A tryptophan on a β-strand marks this site on the small ribosomal subunit protein bS6 from Chloroflexota. Around it, strands and loops present a mixture of aromatic, aliphatic and charged side chains. Every structure here is computed, and any effect on binding is a prediction rather than a measurement.

Target sequence: MRNYELAFIADPELEEEALEELETKVKGWIESAGGTPGKFDRWGKRRLAYPIKKKSDGYYVFVNVEMPPQAGALIERNLRLSEQILRFMITLQEST

Starting binder, a 69-residue minibinder: SRKMKLLEEEIKNQGKESAIISMEFIALLEELEKHPEKKEELIAKMKELVKKAPKKAKEYYERIIKILQ

A model of the two together, with the target as the first chain:
């Protein structure tokens, strides 16, 4: 088990209920892969340097994840398939 | 203490801001790979993005931009 940070950019047009549902899906993908998600840290809507999927803004969310190293590929597969996630990045945290 | 808590939050936020800039810079690189005909437009946006970067990271990004030109 190692500590990772998942950063993702959600569709900026999602309403509160839809964003909560998306976060619940992401939490489920993490748990199904054998990970333990921390608190979702909403940084909010920010203008993108370049449009992604024709969106000029993105809604940034961060969550710390404890999981085995092989779980990342499973989570990435689901993130990639979601139409509501514009971009994501999973990085290893060194102080665990 | 309250002062230590504010410092810890500030350090955390600087890391998140750096991650945001990294994600956006990588997106610009990927777009350039897909659409090399947009080179001038994309490099201009990379330069704008780098202005927001922490001082230590600016040099790294500027070096990459030089290589692309």

The binder lays its first helix across the target's Trp43, Phe62 and Tyr60 and on toward Arg87, while its second helix meets the target's loop at Tyr50. Each round mutates the binder and compares the result with the reference, the best design so far.

## Round 1: Asn13Ser

Asn13Ser is predicted to be tolerated. The binder's Asn13 rests against the target's Trp43, whereas the shorter serine finds no steady partner, and binder Lys16 loses its salt bridge to target Glu5. Neither contact seems essential. The starting design remains the reference.

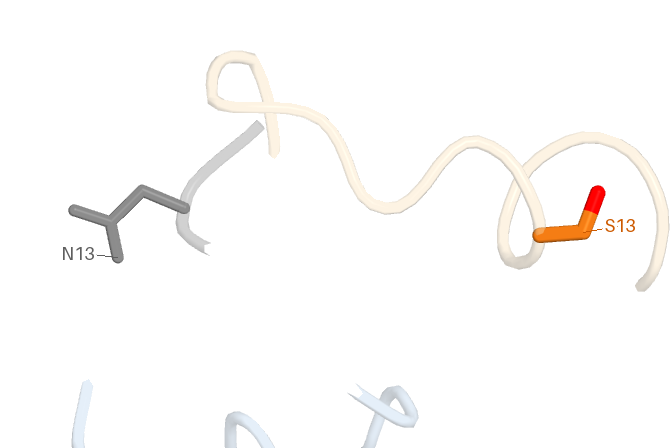
Asn13Ser, with the old binder laid onto the new pose, the old side chain gray and the new one orange; target residues, blue in these close-ups, are too distant to be drawn here. Each close-up shows one of several predicted models, with close polar atoms joined by dashes; only those that persist from model to model count as bonds in the text.

## Round 2: Met4Glu/Gly15Phe

With Met4Glu/Gly15Phe, computed binding goes up sharply. Neither position touches the target steadily before or after, and the binder even loses the links from Lys16 to target Glu5 and from Lys45 to target Tyr50, so the contacts do not explain the gain. Replacing a flexible glycine may steady the first helix, but the effects of the two mutations cannot be separated. Both enter the reference.

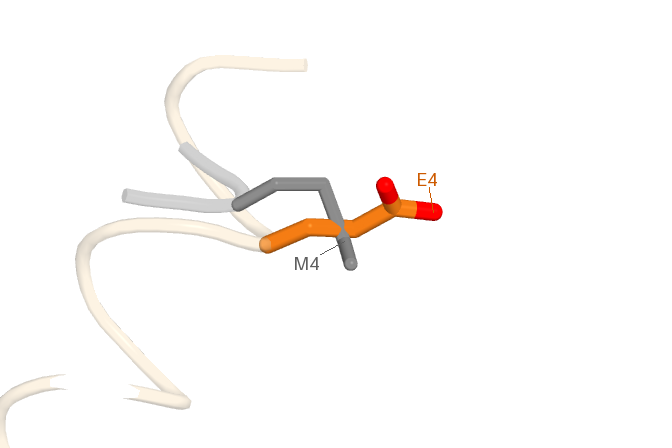
Met4Glu, with no target residue near enough to be drawn.

## Round 3: Glu31Asn/Leu42Ile

Glu31Asn/Leu42Ile is predicted to be very damaging. In the reference, both residues lean on the target's Tyr50, one from each helix, but the variant cannot be placed with confidence. A shorter side chain at 31 or a β-branched one at 42 might cradle the ring less well. Both mutations are dropped.

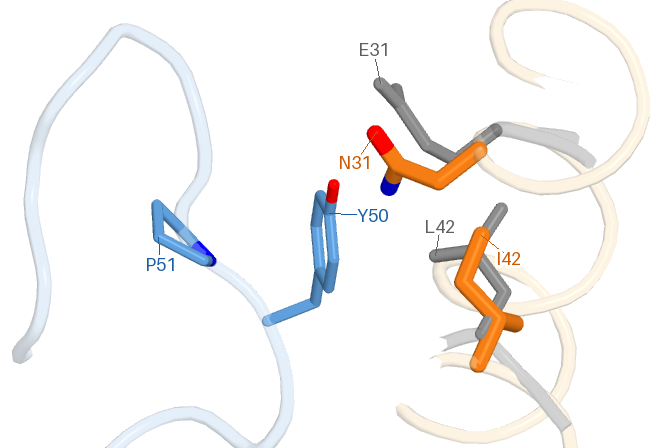
Glu31Asn/Leu42Ile beside the target's Tyr50 and Pro51.

## Round 4: Lys16Arg

Lys16Arg ranks better. The lysine lies against the target's Trp43 and Phe62 and pairs with Asp41. Arginine keeps these partners and adds a salt bridge to Glu5, as its broad guanidinium group can span neighbouring carboxylates. Elsewhere, binder Phe15 gains contact with target Thr91 and binder Ile26 with target Arg87, while binder Lys38 loses its hydrogen bond to target Tyr50. The benefit may therefore owe as much to a small adjustment of the fit as to the new bridge. Arg16 is carried forward.

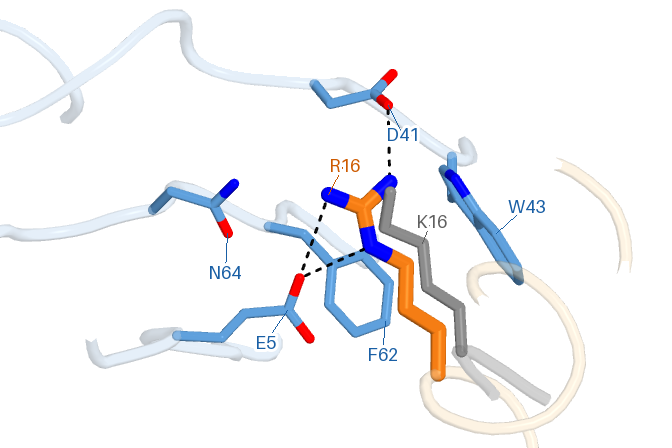
Lys16Arg among the target's Glu5, Asp41, Trp43, Phe62 and Asn64.

## Round 5: Ile20Tyr

Ile20Tyr makes the binder far less likely to bind, by the model. Ile20 nestles among the target's Trp43, Arg46, Tyr60 and Phe62, and with tyrosine there the pose becomes uncertain. This largely aromatic hollow probably suits a compact, nonpolar side chain better than a long ring tipped with a hydroxyl. Isoleucine stays.

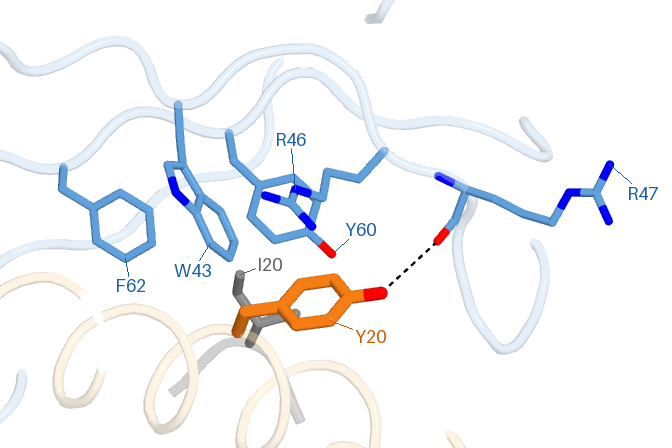
Ile20Tyr with the target's Trp43, Arg46, Arg47, Tyr60 and Phe62.

## Round 6: Phe15Gly/Arg16Lys

Phe15Gly/Arg16Lys ranks far worse. In the current reference, Phe15 covers the target's Thr91 and Gln93, which glycine cannot do. Lys16 still lies on the target's Trp43 and Phe62 but lacks arginine's salt bridges to Glu5 and Asp41. The drop is larger than the gain from arginine in round 4, which suggests that Phe15 contributes too, although it is not changed alone. The reference is kept.

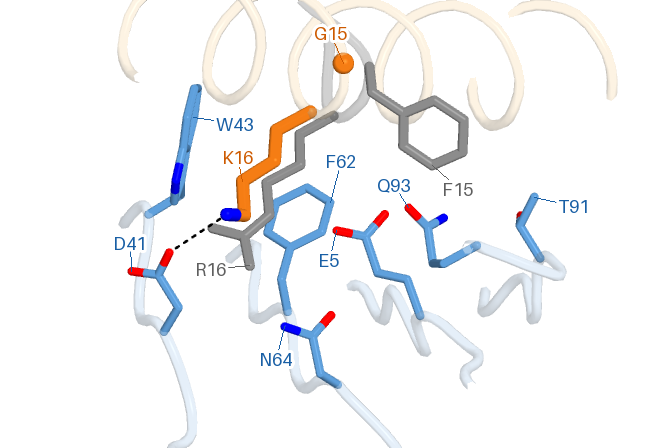
Phe15Gly/Arg16Lys facing the target's Glu5, Asp41, Trp43, Phe62, Asn64, Thr91 and Gln93.

## Round 7: Ala27Ile

The modelled interface deteriorates badly with Ala27Ile. Isoleucine touches the same target residues as alanine, Ile52 and Arg87, but contacts shift along the helix. Despite some gains, binder Met23 loses its backbone hydrogen bond to target Arg87 and its contact with Tyr60, and binder Phe15 leaves target Thr91. The extra bulk plausibly pushes the helix out of its seat, so alanine is retained.

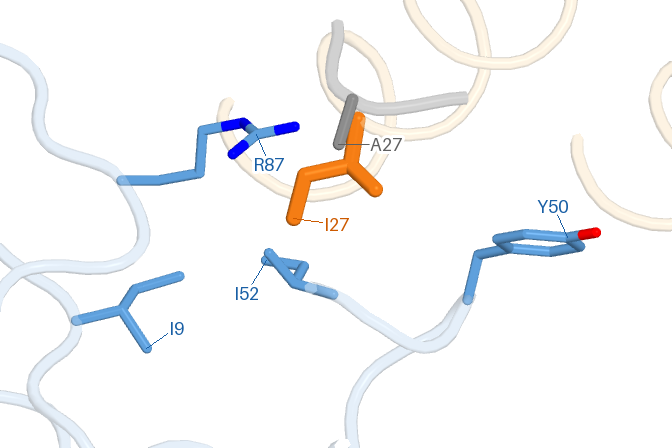
Ala27Ile near the target's Ile9, Tyr50, Ile52 and Arg87.

## Round 8: Lys45Arg

Lys45Arg leaves computed binding about level. The lysine, on the second helix, only grazes the target's Ala49 and Tyr50. Arginine forms a hydrogen bond to the backbone of Ala49, while binder Phe15 loses contact with target Thr91. A hydrogen bond at the rim may add little because water competes for it. The mutation is not adopted.

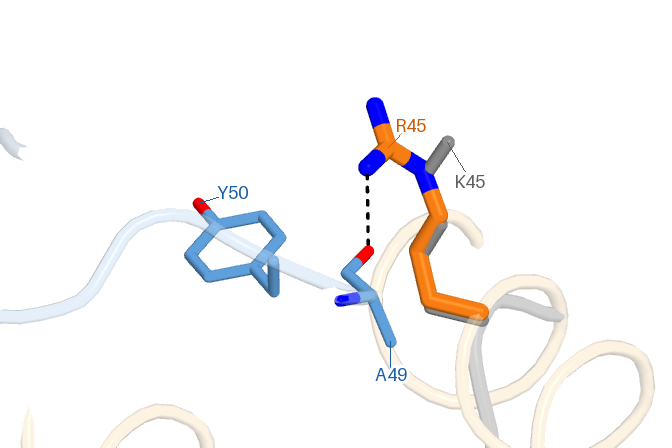
Lys45Arg beside the target's Ala49 and Tyr50.

## Round 9: Glu24Arg

For Glu24Arg, computed binding goes down steeply. Glu24 lies against the target's Leu48 and hydrogen-bonds to Tyr60 and the backbone of Ala49. The arginine variant has no reliable placement. A carboxylate can accept hydrogen bonds from a hydroxyl and a backbone amide, and a longer, positive donor is probably unable to take over that role. Glu24 remains.

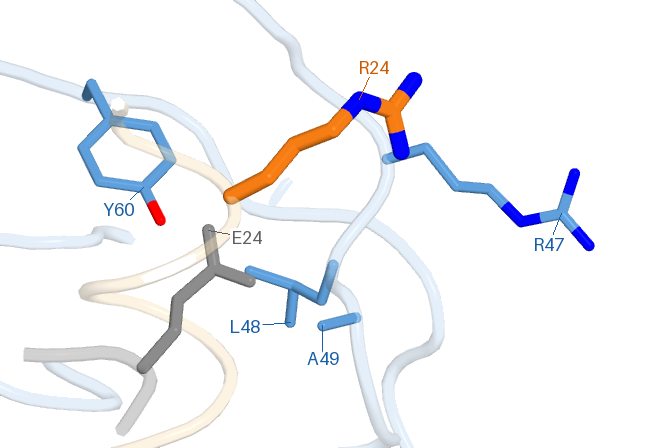
Glu24Arg laid onto the earlier design's pose, with the target's Arg47, Leu48, Ala49 and Tyr60.

## Round 10: Ile20Gln

Ile20Gln is predicted to be severely damaging. Isoleucine's fit among the target's Trp43, Arg46, Tyr60 and Phe62 gives way to an unresolved pose. Glutamine is much slimmer than tyrosine, so bulk alone is unlikely to explain both results. The hollow seems to want a nonpolar group of the right shape, and the reference keeps Ile20.

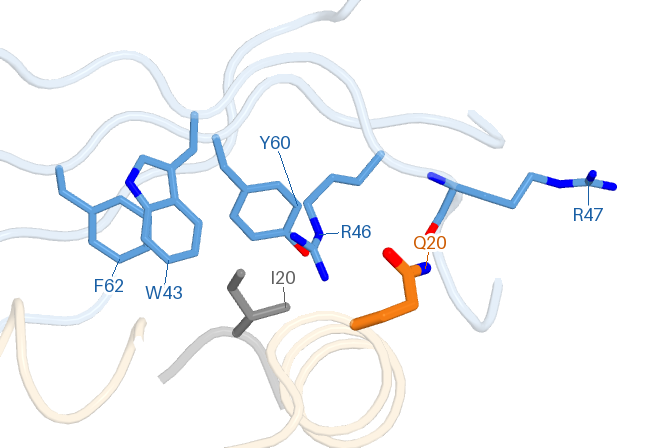
Ile20Gln laid onto the earlier design's pose, with the target's Trp43, Arg46, Arg47, Tyr60 and Phe62.

## Round 11: Glu30Gln/Leu49Phe

By the model, Glu30Gln/Leu49Phe is much less likely to bind. Binder Glu30 forms a salt bridge with target Arg87, and binder Leu49 touches target Ala49. The variant's position on the target is uncertain. Losing the negative charge, crowding the loop with a ring, or both could be responsible. Neither mutation is kept.

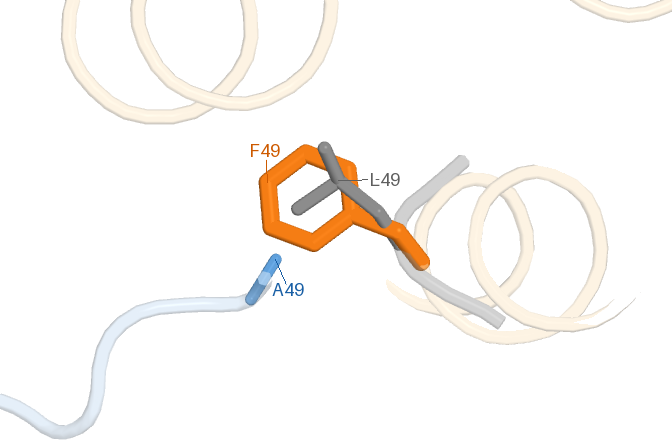
Leu49Phe on the binder, next to the target's Ala49.

## Round 12: Ala19Leu

Ala19Leu is predicted to be advantageous. Alanine hardly reaches the target's Phe62 and Met89, whereas leucine settles against Phe62, probably filling spare room over the nonpolar sheet. Nearby, binder Phe15 gains contact with target Glu5, and binder Met23 trades target Tyr60 for Arg87. Binder Arg16 packs less closely on target Glu5 and Asp41 but keeps its salt bridges. This design becomes the reference.

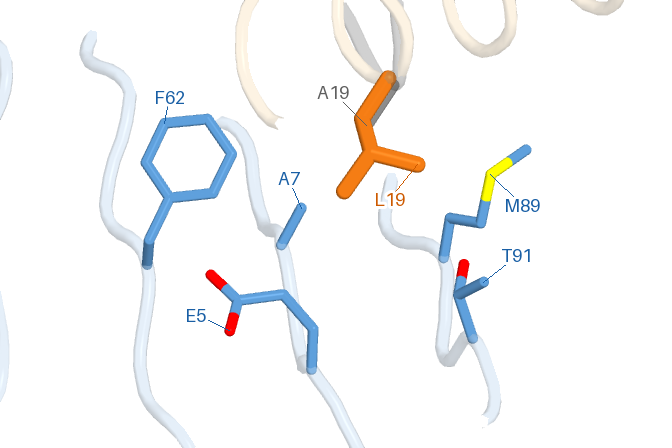
Ala19Leu over the target's Glu5, Ala7, Phe62, Met89 and Thr91.

## Round 13: Glu24Asp

Glu24Asp ranks worse. Aspartate touches the target's Ala49 but loses glutamate's hydrogen bonds to that residue's backbone and to Tyr60, along with the contact with Leu48. New contacts from binder Lys38 and Lys45 to target Tyr50 come with losses at binder Met23, Ala27 and Leu49. Since the charge is unchanged, reach appears to matter as well. Glutamate is retained.

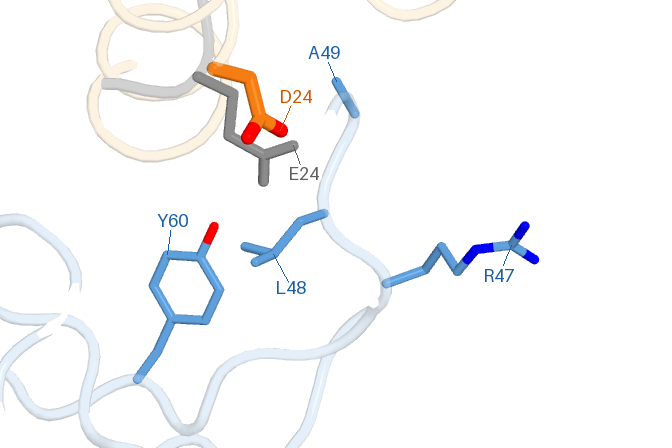
Glu24Asp with the target's Arg47, Leu48, Ala49 and Tyr60.

## Round 14: Leu28Ser

With Leu28Ser, the modelled interface deteriorates greatly. Leucine presses on the target's Tyr50, while serine makes no lasting contact. Binder Ala27 also leaves target Ile52, and the backbone of binder Met23 lets go of target Arg87. Leucine's nonpolar surface likely helps hold this end of the helix in place, and it stays.

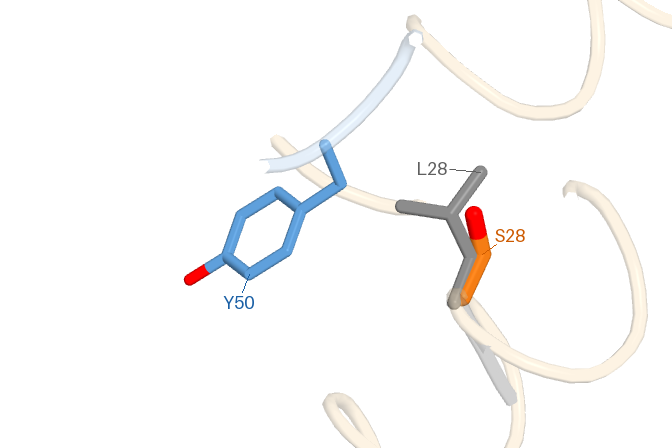
Leu28Ser beside the target's Tyr50.

## Round 15: Arg16Lys

Arg16Lys ranks about the same as the reference. Lysine keeps the contacts with the target's Trp43 and Phe62 and the salt bridge to Asp41, giving up the bridge to Glu5. Arginine's edge in round 4 thus seems to depend on context, perhaps because Leu19 now supports the same patch. With nothing gained, Arg16 remains.

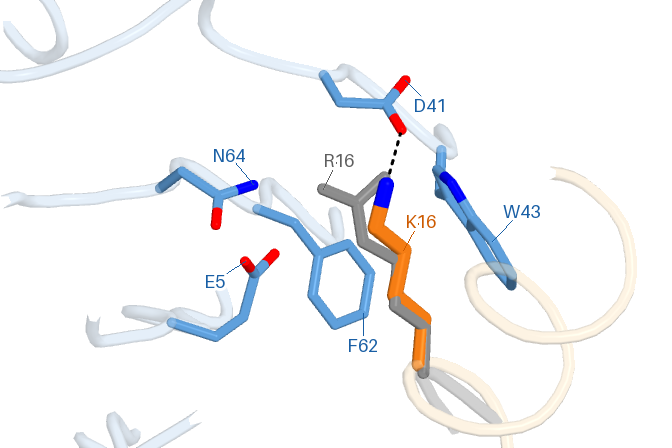
Arg16Lys among the target's Glu5, Asp41, Trp43, Phe62 and Asn64.

## Round 16: Met23Ser/Ile26Glu

Computed binding falls a long way with Met23Ser/Ile26Glu. Met23 reaches among the target's Ala7, Ile9, Arg87, Phe88 and Met89, while Ile26 only brushes Arg87 and Met89. No dependable pose emerges for the variant. Emptying the methionine's pocket is the likelier cause, but a new charge beside it may also count. Both mutations are discarded.

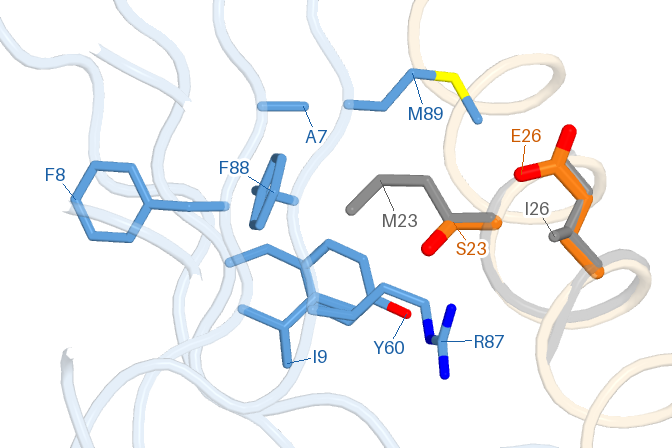
Met23Ser/Ile26Glu with the target's Ala7, Phe8, Ile9, Tyr60, Arg87, Phe88 and Met89.

## Round 17: Ser22Lys

Ser22Lys is tolerated in the prediction. Serine and lysine both touch the target's Met89, and other contacts hold steady. The lysine's charged tip can presumably point into solvent. The reference keeps Ser22.

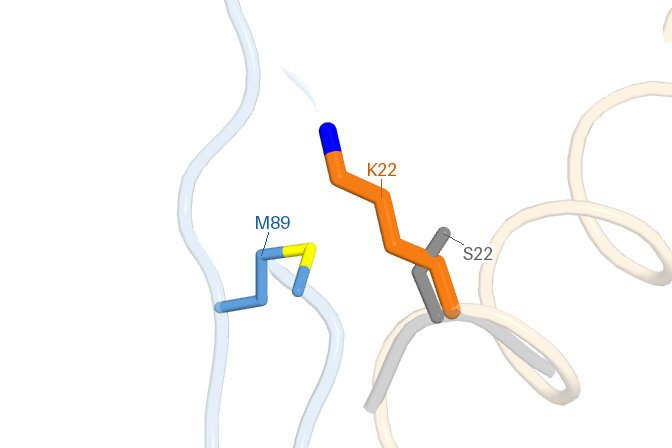
Ser22Lys beside the target's Met89.

## The resulting design

The best design overall is the one from round 12, carrying Met4Glu/Gly15Phe/Lys16Arg/Ala19Leu. It ranks far better than the start, and its interface is predicted with confidence.

Final sequence: SRKEKLLEEEIKNQFRESLIISMEFIALLEELEKHPEKKEELIAKMKELVKKAPKKAKEYYERIIKILQ

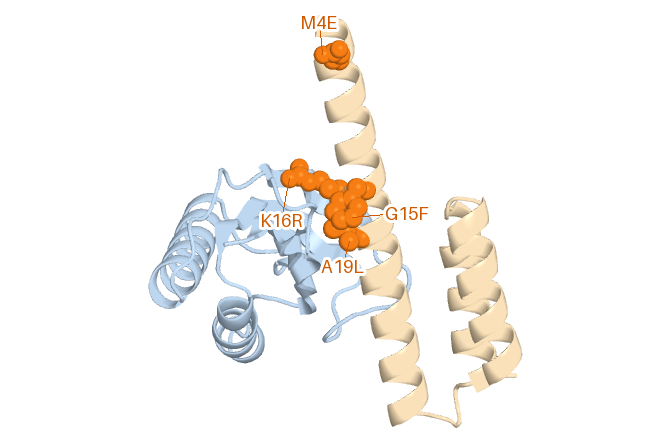
The whole final complex, with the target pale blue, the binder pale orange and the side chains that differ from the start as orange spheres.

## What the target wants

The predictions favor a helix with a well-fitted nonpolar face. On the binder, that means isoleucine at 20 in the hollow by the target's Trp43, leucine at 19 against Phe62, a small alanine at 27 by Ile52 and Arg87, and leucine at 28 on Tyr50. Methionine at 23, between the target's Ile9 and Met89, and phenylalanine at 15, over Thr91 and Gln93, also look valuable, although each is changed only alongside another residue.

Among the binder's polar positions, the model prefers glutamate at 24, long enough to reach the target's Tyr60 and the backbone of Ala49. Position 16 suits a long, positive side chain lying on the target's Trp43 and pairing with Asp41, and arginine's advantage over lysine depends on its surroundings. Binder positions 13, 22 and 45 accept the substitutions tried.

The predictions argue against polar or oversized residues at binder position 20, added bulk at 27, a shortened or positive side chain at 24, and a small polar one at 28. On the weaker evidence of paired mutations, they also favor leaving Glu30, Glu31, Leu42 and Leu49 in place, where the binder meets the target's Arg87 and the loop around Tyr50.